Mutations in a nanobody designed against a Faecalibacillus NADPH-dependent FMN reductase-like domain-containing protein

This site on the Faecalibacillus NADPH-dependent FMN reductase-like domain-containing protein mixes hydrophobic side chains with amides and carboxylates, spread over helices, strands and loops. A binder must cover the nonpolar surface while replacing the hydrogen bonds that the polar groups otherwise make with water.

Target sequence: MIIKSTKKLLHINGDHYNEKKTTMKIYKQLKLEIKKRYYLEEIFIDDSYLNFINNCIGCKTCFKTGNCIYDNKDGIIEIKNKLLGADIIVISTPIFIDNISGNLKTLFDRLSYWFHTMPLKGKKCILIISTYRTGINEVSNYLYKICSYLGLEVVGLITSDYKTTKNVLCNEIDISLDYLETGLLKKCTNVAYSDYIYNLYDKLYKDMLKNNLITFELAYWCKLHQ

Starting nanobody: EVQLVESGGGLVQPGRSLTLSCAASGSFFIGDPMGWYRQAPGKQRELVAAILLNRGDYADSVKGRFTISRDNAKNSIYLQMNSLRPEDTALYYCARDEYRYSGKVYWGQGTQVTVSS

Modelled complex:
């Protein structure tokens, strides 16, 4: 008898929360397929959280200290904790003016120092991107890159526009689940883009340590990845 | 129309290494599978390696010797071929599967790899 493991699934939805939106319909279909394999502890973050995160003002304090001046003022700490605790992260967004939703962009801006420290390294991520007409390629490429910089392993890309058939959508879900289950085996020769980015920073920080160039980012990297 | 340009083929001795490159024209899309195929004289074209997102898949005959990779900034994929054998001799093609829109597979013109002493 095979016992299903429990996984913490975090869904961050940049769309306006509405059960009838394409992003939510796709997420529900994906969730049903994930539930066939795992018991889920589901955590949901939507525009009721995201819309209240303050914009980054570019002060760079977080790179020097590991803290943003707004951390205790807008709920970002709760979101950071949910990200750190998740086993599987699903990020969904509409396309607004050829880009991700503004509230999702604000979240990524507020996580800027994580691009250098990669505390999400190795977590599995599935992207859901929906539009009516255009922008899928550009937004998919962008979001894949941003998630990879955060250390996420993007194992699924589920897209929908006016041309998307049910068969294509189901195929994208199936591919995502196969990748989620098989992952990166230790003997696998595939090198994820996030692993490439991790190795660049690992080499940088090892060189800095050899030269006694102690910074917050070096200390954080050593604490987290050693 | 999508154009794929392969390079890096050549004549090498058994046991040596070679890196093939494929540059894609226009906008690259991370969601389109890309890969390498090869066709030896008298044989059908066969899949060597494919890449989609972070996952690479390989023919059994090349596992452990060949590595597919992607450089998003250069809109390119690569095939690192180590421990080359005479049976790896073939015309190597880059391919991009645009299944979401056209349903077409786009092919490059191919680059010859010859492994002989």
């Amino acid at each position: 008898m095979i016992i299903k493991s429990t996984k913490k699934l975090l869904h961050i939805n940049g769309d306006h929360y509405n059960e009838k939106k394409t992003t939510m319909k796709i997420y529900k279909q994906l969730k049903l397929e994930i539930k066939k394999r795992y018991y889920l502890e589901e955590i949901f973050i939507d525009d009721s959280y995201l819309n209240f995160i303050n914009n980054c003002i570019g002060c760079k304090t977080c790179f020097k200290t590991g803290n943003c001046i707004y951390d205790n003022k807008d709920g970002i700490i709760e979101i950071k904790n949910k990200l750190l605790g998740a086993d599987i992260i699903v990020i969904s967004t509409p396309i607004f003016i050829d880009n991700i939703s503004g509230n999702l962009k604000t979240l990524f801006d507020r996580l800027s120092y994580w691009f250098h420290t990669m505390p999400l390294k190795g977590k599995k991520c599935i992207l859901i991107i929906s539009t009516y007409r255009t922008g899928i390629n550009e937004v998919s490429n962008y979001l894949y890159k941003i998630c990879s910089y955060l250390g996420l392993e993007v194992v699924g890309l589920i897209t929908s526009d006016y041309k998307t058939t049910k068969n294509v959508l189901c195929n994208e879900i199936d591919i995502s689940l196969d990748y989620l289950e098989t992952g990166l085996l230790k003997k696998c020769t595939n090198v994820a883009y996030s692993d490439y980015i991790y190795n660049l920073y690992d080499k940088l920080y090892k060189d800095m340590l050899k030269n006694n160039l102690i910074t917050f980012e070096l200390a954080y990297w050593c604490k987290l990845h050693q | 129309e999508v154009q794929l340009v392969e390079s890096g083929g050549g004549l090498v001795q058994p046991g040596r290494s070679l890196t093939l490159s494929c540059a894609a024209s226009g906008s690259f899309f991370i969601g389109d599978p890309m890969g390498w195929y090869r066709q030896a004289p008298g044989k059908q074209r066969e899949l060597v390696a494919a890449i989609l997102l972070n996952r690479g898949d390989y023919a059994d005959s090349v596992k452990g010797r060949f590595t597919i990779s992607r450089d998003n900034a250069k809109n390119s994929i690569y095939l690192q071929m180590n421990s080359l054998r005479p049976e790896d001799t073939a015309l190597y093609y880059c391919a991009r599967d645009e299944y979401r829109y056209s349903g077409k597979v786009y092919w490059g013109q191919g680059t010859q790899v010859t492994v002989s002493s």

All structures and mutational effects are inferred by computation, not measured. Numbering is sequential along each chain and follows no antibody scheme. Mutations are in the nanobody, and each variant is compared with its parent, the best design so far.

1. F29A and I51H alter CDR1 and CDR2. Phe29 rests against target Ile136, Asn137, Ser140 and Leu157, while Ile51 grazes target Asn190. The variant's predicted affinity is far lower than the parent's, and it is discarded. No reliable pose emerges. Removing the aromatic ring plausibly uncovers a nonpolar patch, but I51H may also contribute.

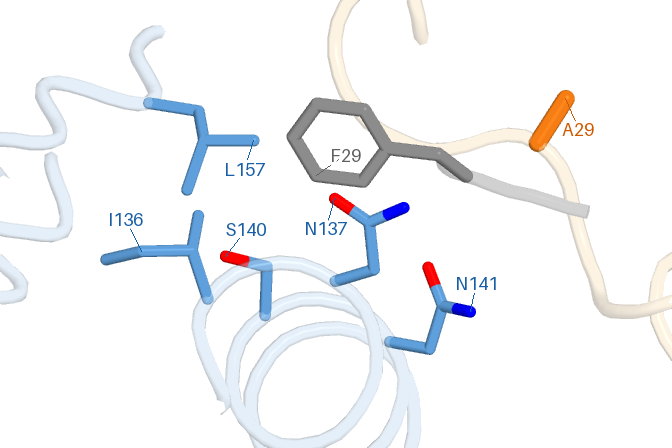
F29A overlaid on the parent's pose, with the old side chain gray, the new one orange, and target residues including Ile136, Ser140 and Leu157 blue. In every panel, a dashed line is a polar contact in that particular model; only those that persist from model to model count as bonds in the text.

2. F29Y adds a hydroxyl to the same ring, and L52Q replaces a leucine that skims target Ile175 and Tyr179. Modelling suggests better binding, and both mutations are carried forward. Tyr29 meets target Asn137, Ser140 and Leu157, while Gln52 stays peripheral. In CDR3, Tyr99 gains a hydrogen bond to target Glu172, and Arg100 a salt bridge to target Asp161. These may explain the gain, which cannot be assigned to either mutation.

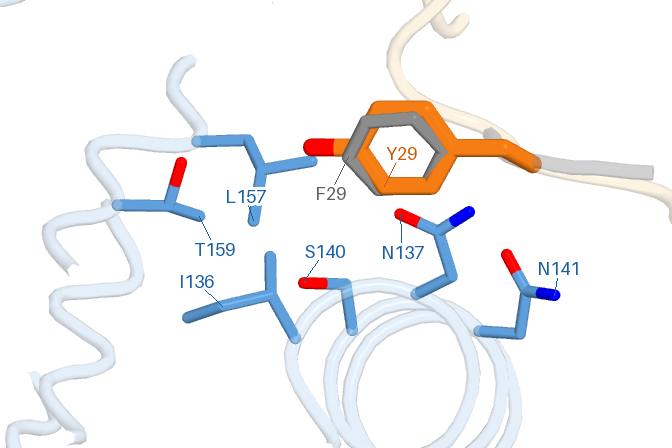
F29Y beside target Ile136, Asn137, Ser140 and Leu157.

3. I30Q and Y101S replace an isoleucine lying against target Ser140 and Tyr144 and a tyrosine leaning on target Lys163. As a result, predicted affinity is lost, and the parent stays. Gln30 still reaches target Tyr144 but not Ser140, and Ser101 has no stable partner. Reduced packing at either position could be responsible.

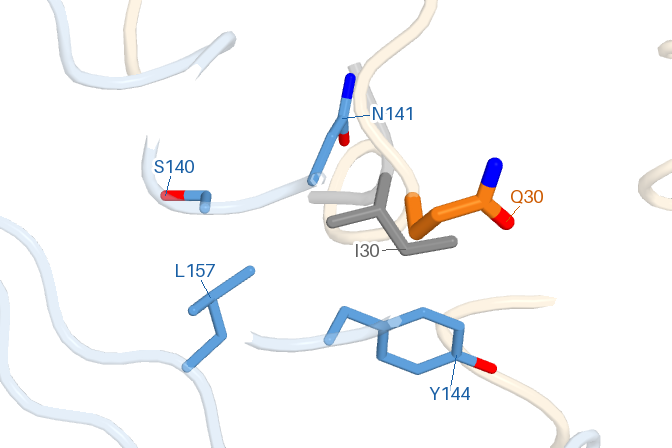
I30Q beside target Ser140, Asn141 and Tyr144.

4. F28Y, Y29F and Y101L change rings that contact target Asn141, the Leu157 patch and Lys163, respectively. Together they seem to diminish computed affinity and are not kept. Tyr28 and Phe29 hold similar contacts, but Leu101 hardly reaches target Lys163, and binder Arg100 loses its bonds to target Asp161 and Thr164 while gaining contacts elsewhere. A disturbed CDR3 is one possible cause.

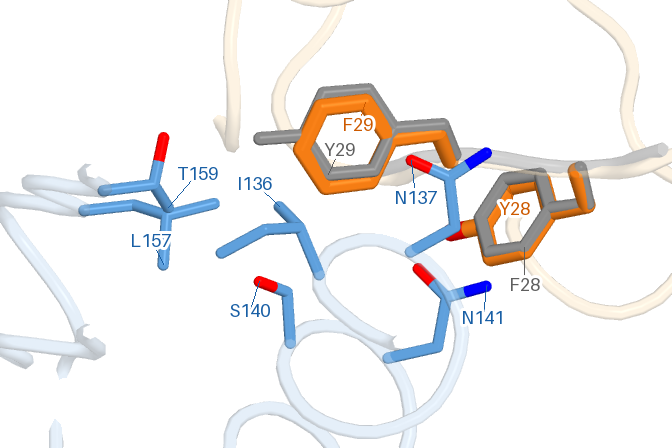
Y29F and F28Y beside target Asn137, Ser140, Asn141 and Leu157.

5. N54D and G56A both lie in CDR2. Asn54 hydrogen-bonds to target Tyr144 and the Tyr193 backbone, while Gly56 brushes target Asn190. Predicted affinity is higher, and this variant becomes the parent. Asp54 keeps both bonds and adds one to the target's Val154 backbone, while binder Ala56 and Ile51 settle against target Val191. Better hydrogen bonding, added nonpolar contact or both may account for the gain.

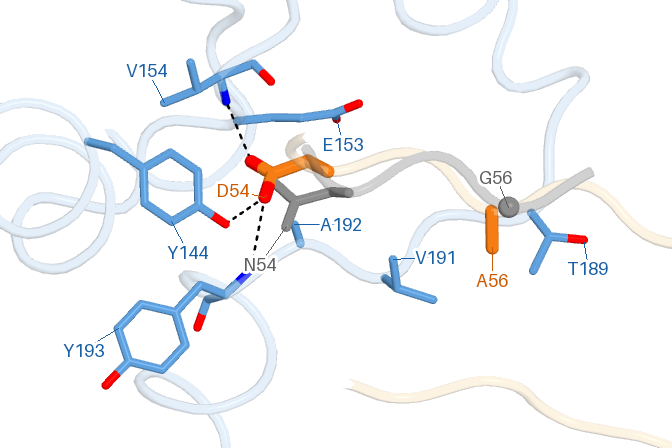
N54D and G56A beside target Tyr144, Val154, Val191 and Tyr193.

6. I30V shortens the side chain facing target Ser140 and Tyr144, while D32Y and G103N change residues without lasting target contacts. The prediction suggests poorer binding, so the parent is retained. Val30 preserves the isoleucine's contacts, Tyr32 just reaches target Asn137, and Asn103 has no partner. Binder Tyr99 no longer lies against target Glu172, but the cause of the decline is unclear.

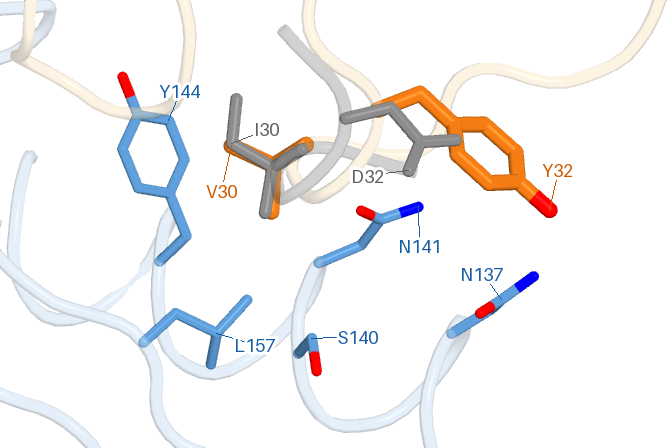
I30V and D32Y beside target Asn137, Ser140 and Tyr144.

7. D32Y and G103N recur, now with D97M; none of the original residues consistently touches the target. Predicted affinity is gained, and all three mutations are carried forward. The new residues also lack stable contacts, yet binder Tyr99 now meets target Val168, and Arg100 adds packing with target Thr159 and a salt bridge to Asp161. Removing two negative charges may suit this acidic surface or reshape CDR3. Comparison with variant 6 suggests that D97M helps, I30V hurts, or both.

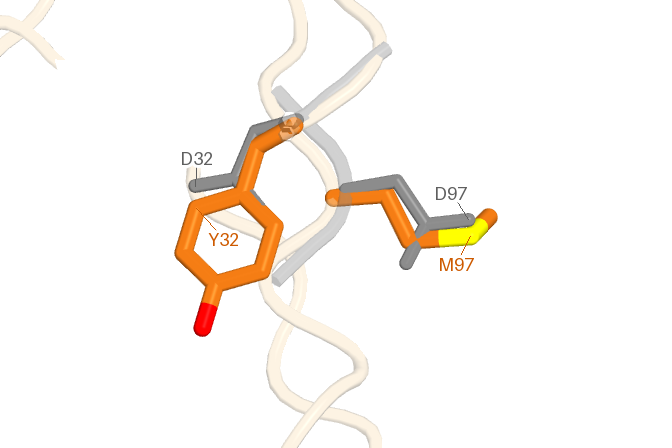
D32Y and D97M, with no target residue close enough to be drawn.

8. Y29F, D54S and Y99I span all three CDRs. Tyr29 covers the target's Leu157 patch, Asp54 bonds to target Tyr144 and the Val154 and Tyr193 backbones, and Tyr99 engages target Val168 and Glu172. The combination seems to diminish modelled affinity greatly and is dropped. The pose shifts, Ser54 loses the aspartate's bonds, and Ile99 disengages. Phe29 keeps its contacts, making the other two mutations likelier causes.

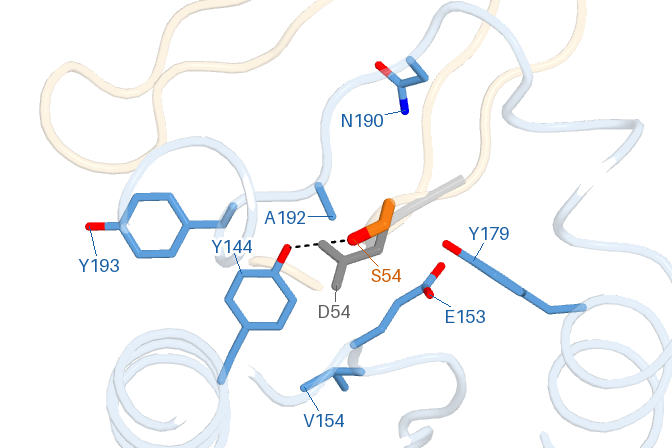
D54S beside target Tyr144, Val154, Tyr179 and Asn190.

9. Y29S and I30L alter neighbors that together cover target Ile136, Asn137, Ser140, Tyr144 and Leu157. Expected affinity is far lower than that of the parent, which stays. The complex cannot be placed with confidence. As in variant 1, loss of the ring at binder position 29 is a plausible cause, though again not an isolated one.

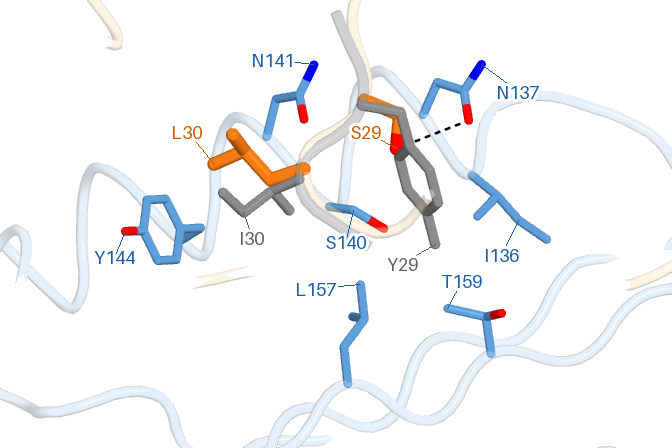
Y29S and I30L with target Ile136, Ser140, Tyr144 and Leu157.

10. R55Q and R100G replace two arginines: Arg55 pairs with target Asp178, while Arg100 pairs with target Asp161 and Glu172 and hydrogen-bonds to Thr159 and Thr164. Modelling suggests much poorer binding, and neither mutation is kept. No dependable pose is found. Lost charge complementarity probably matters, and glycine may also loosen CDR3, but the two mutations' effects cannot be separated.

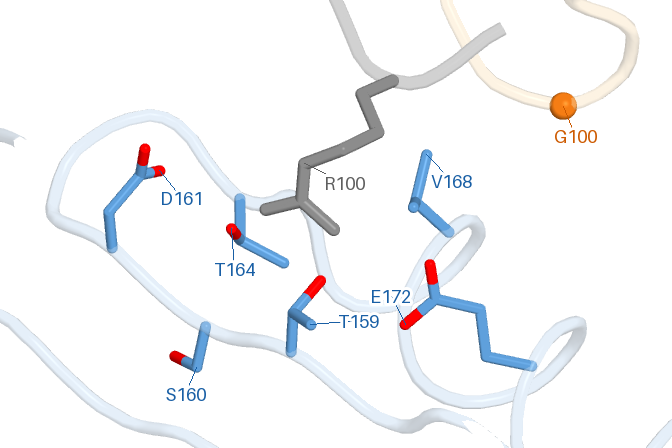
R100G overlaid on the parent's pose, with target Thr159, Asp161, Thr164 and Glu172.

11. Y29F and D54A remove the hydroxyl from the ring by target Leu157 and the carboxylate by target Tyr144. As a result, computed affinity is lost, and the parent stands. Phe29 packs as before, whereas Ala54 touches only target Glu153, and binder Arg100 loses its salt bridge to target Glu172. The loss of Asp54 is the likelier cause.

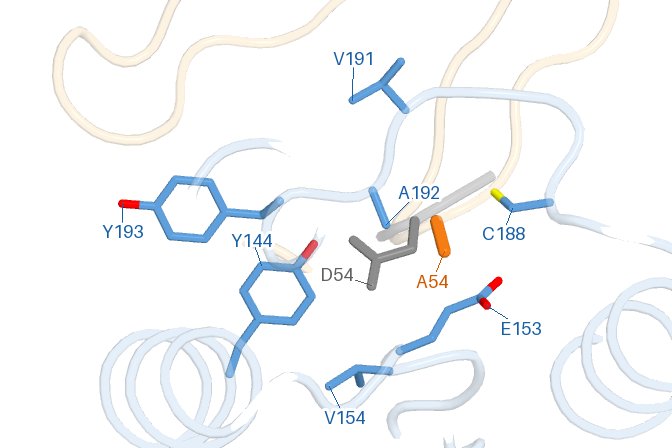
D54A beside target Tyr144, Glu153, Val154 and Tyr193.

12. Y29F, at the target's Leu157 patch, is paired with V105I, at a position without stable target contact. The pair seems to leave predicted affinity about intact, and the parent is kept. Phe29 touches the same residues as tyrosine, and Ile105 stays unengaged. Although binder Asp54 and Arg100 shed some contacts, the Tyr29 hydroxyl appears dispensable.

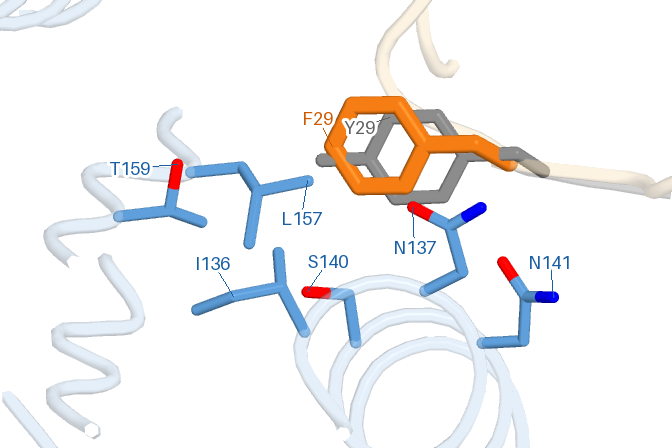
Y29F beside target Ile136, Asn137, Ser140 and Leu157.

13. Y29F and D54S revisit the ring on target Leu157 and the aspartate bonded to target Tyr144, leaving binder Tyr99 in place. Predicted affinity is far lower than the parent's, and the variant is discarded. Given variant 12, D54S is probably responsible. Ser54 loses the bond to the target's Tyr193 backbone but keeps those to Tyr144 and Val154, so the carboxylate itself may matter. The contacts do not explain why serine fares worse than alanine.

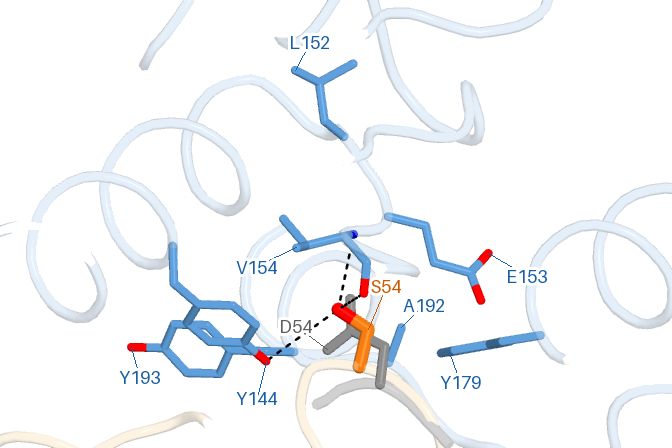
D54S beside target Tyr144, Glu153, Val154 and Tyr179.

14. Y29N replaces the ring spanning target Ile136, Asn137, Ser140 and Leu157, and Q52R a glutamine grazing target Ile175 and Tyr179. Modelling suggests poorer binding, and the parent remains. Asn29 contacts only target Asn137, with a hydrogen bond, while Arg52 rests against target Tyr179. These additions apparently do not offset the lost aromatic packing.

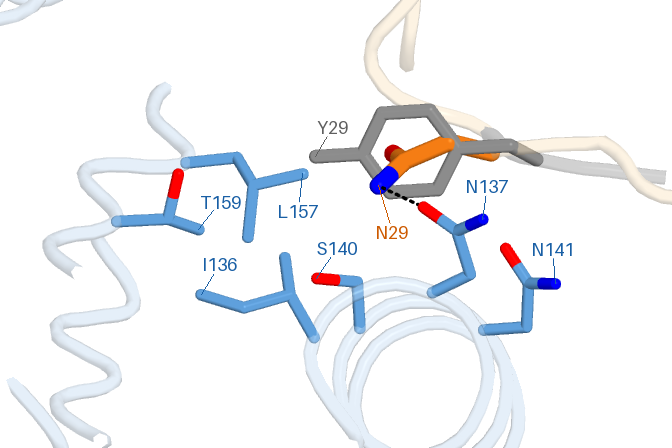
Y29N beside target Ile136, Asn137, Ser140 and Leu157.

The best design is variant 7, carrying F29Y, D32Y, L52Q, N54D, G56A, D97M and G103N. It is predicted to bind far better than the starting nanobody, with moderate confidence in the modelled interface.

Final sequence: EVQLVESGGGLVQPGRSLTLSCAASGSFYIGYPMGWYRQAPGKQRELVAAIQLDRADYADSVKGRFTISRDNAKNSIYLQMNSLRPEDTALYYCARMEYRYSNKVYWGQGTQVTVSS

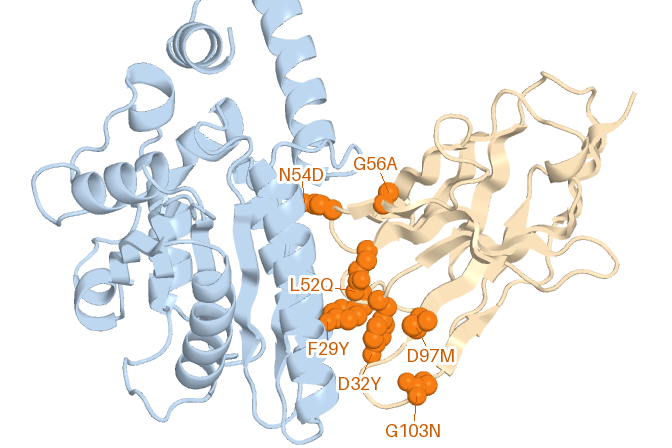
The final complex, with the target pale blue, the nanobody pale orange, and side chains that differ from the start as orange spheres.

The predictions favor a binder that engages all three CDRs. In CDR1, they favor tyrosine or phenylalanine at position 29 over target Ile136 and Leu157, flanked by Phe28 at target Asn141 and Ile30 at target Tyr144. In CDR2, they favor Asp54 for hydrogen bonds to target Tyr144 and nearby backbone, with nonpolar Leu53 on target Leu157 and Ile51 and Ala56 on target Val191. The target's acidic Asp178, Asp161 and Glu172 are met by binder Arg55 and Arg100, supported by Tyr99 and Tyr101, and fewer aspartates at binder positions 32 and 97 may help. The predictions disfavor small or nonaromatic residues at 29, serine or alanine at 54, and removal of both arginines. Replacing Ile30, Tyr99 or Tyr101 also warrants caution, although each was changed only alongside other mutations.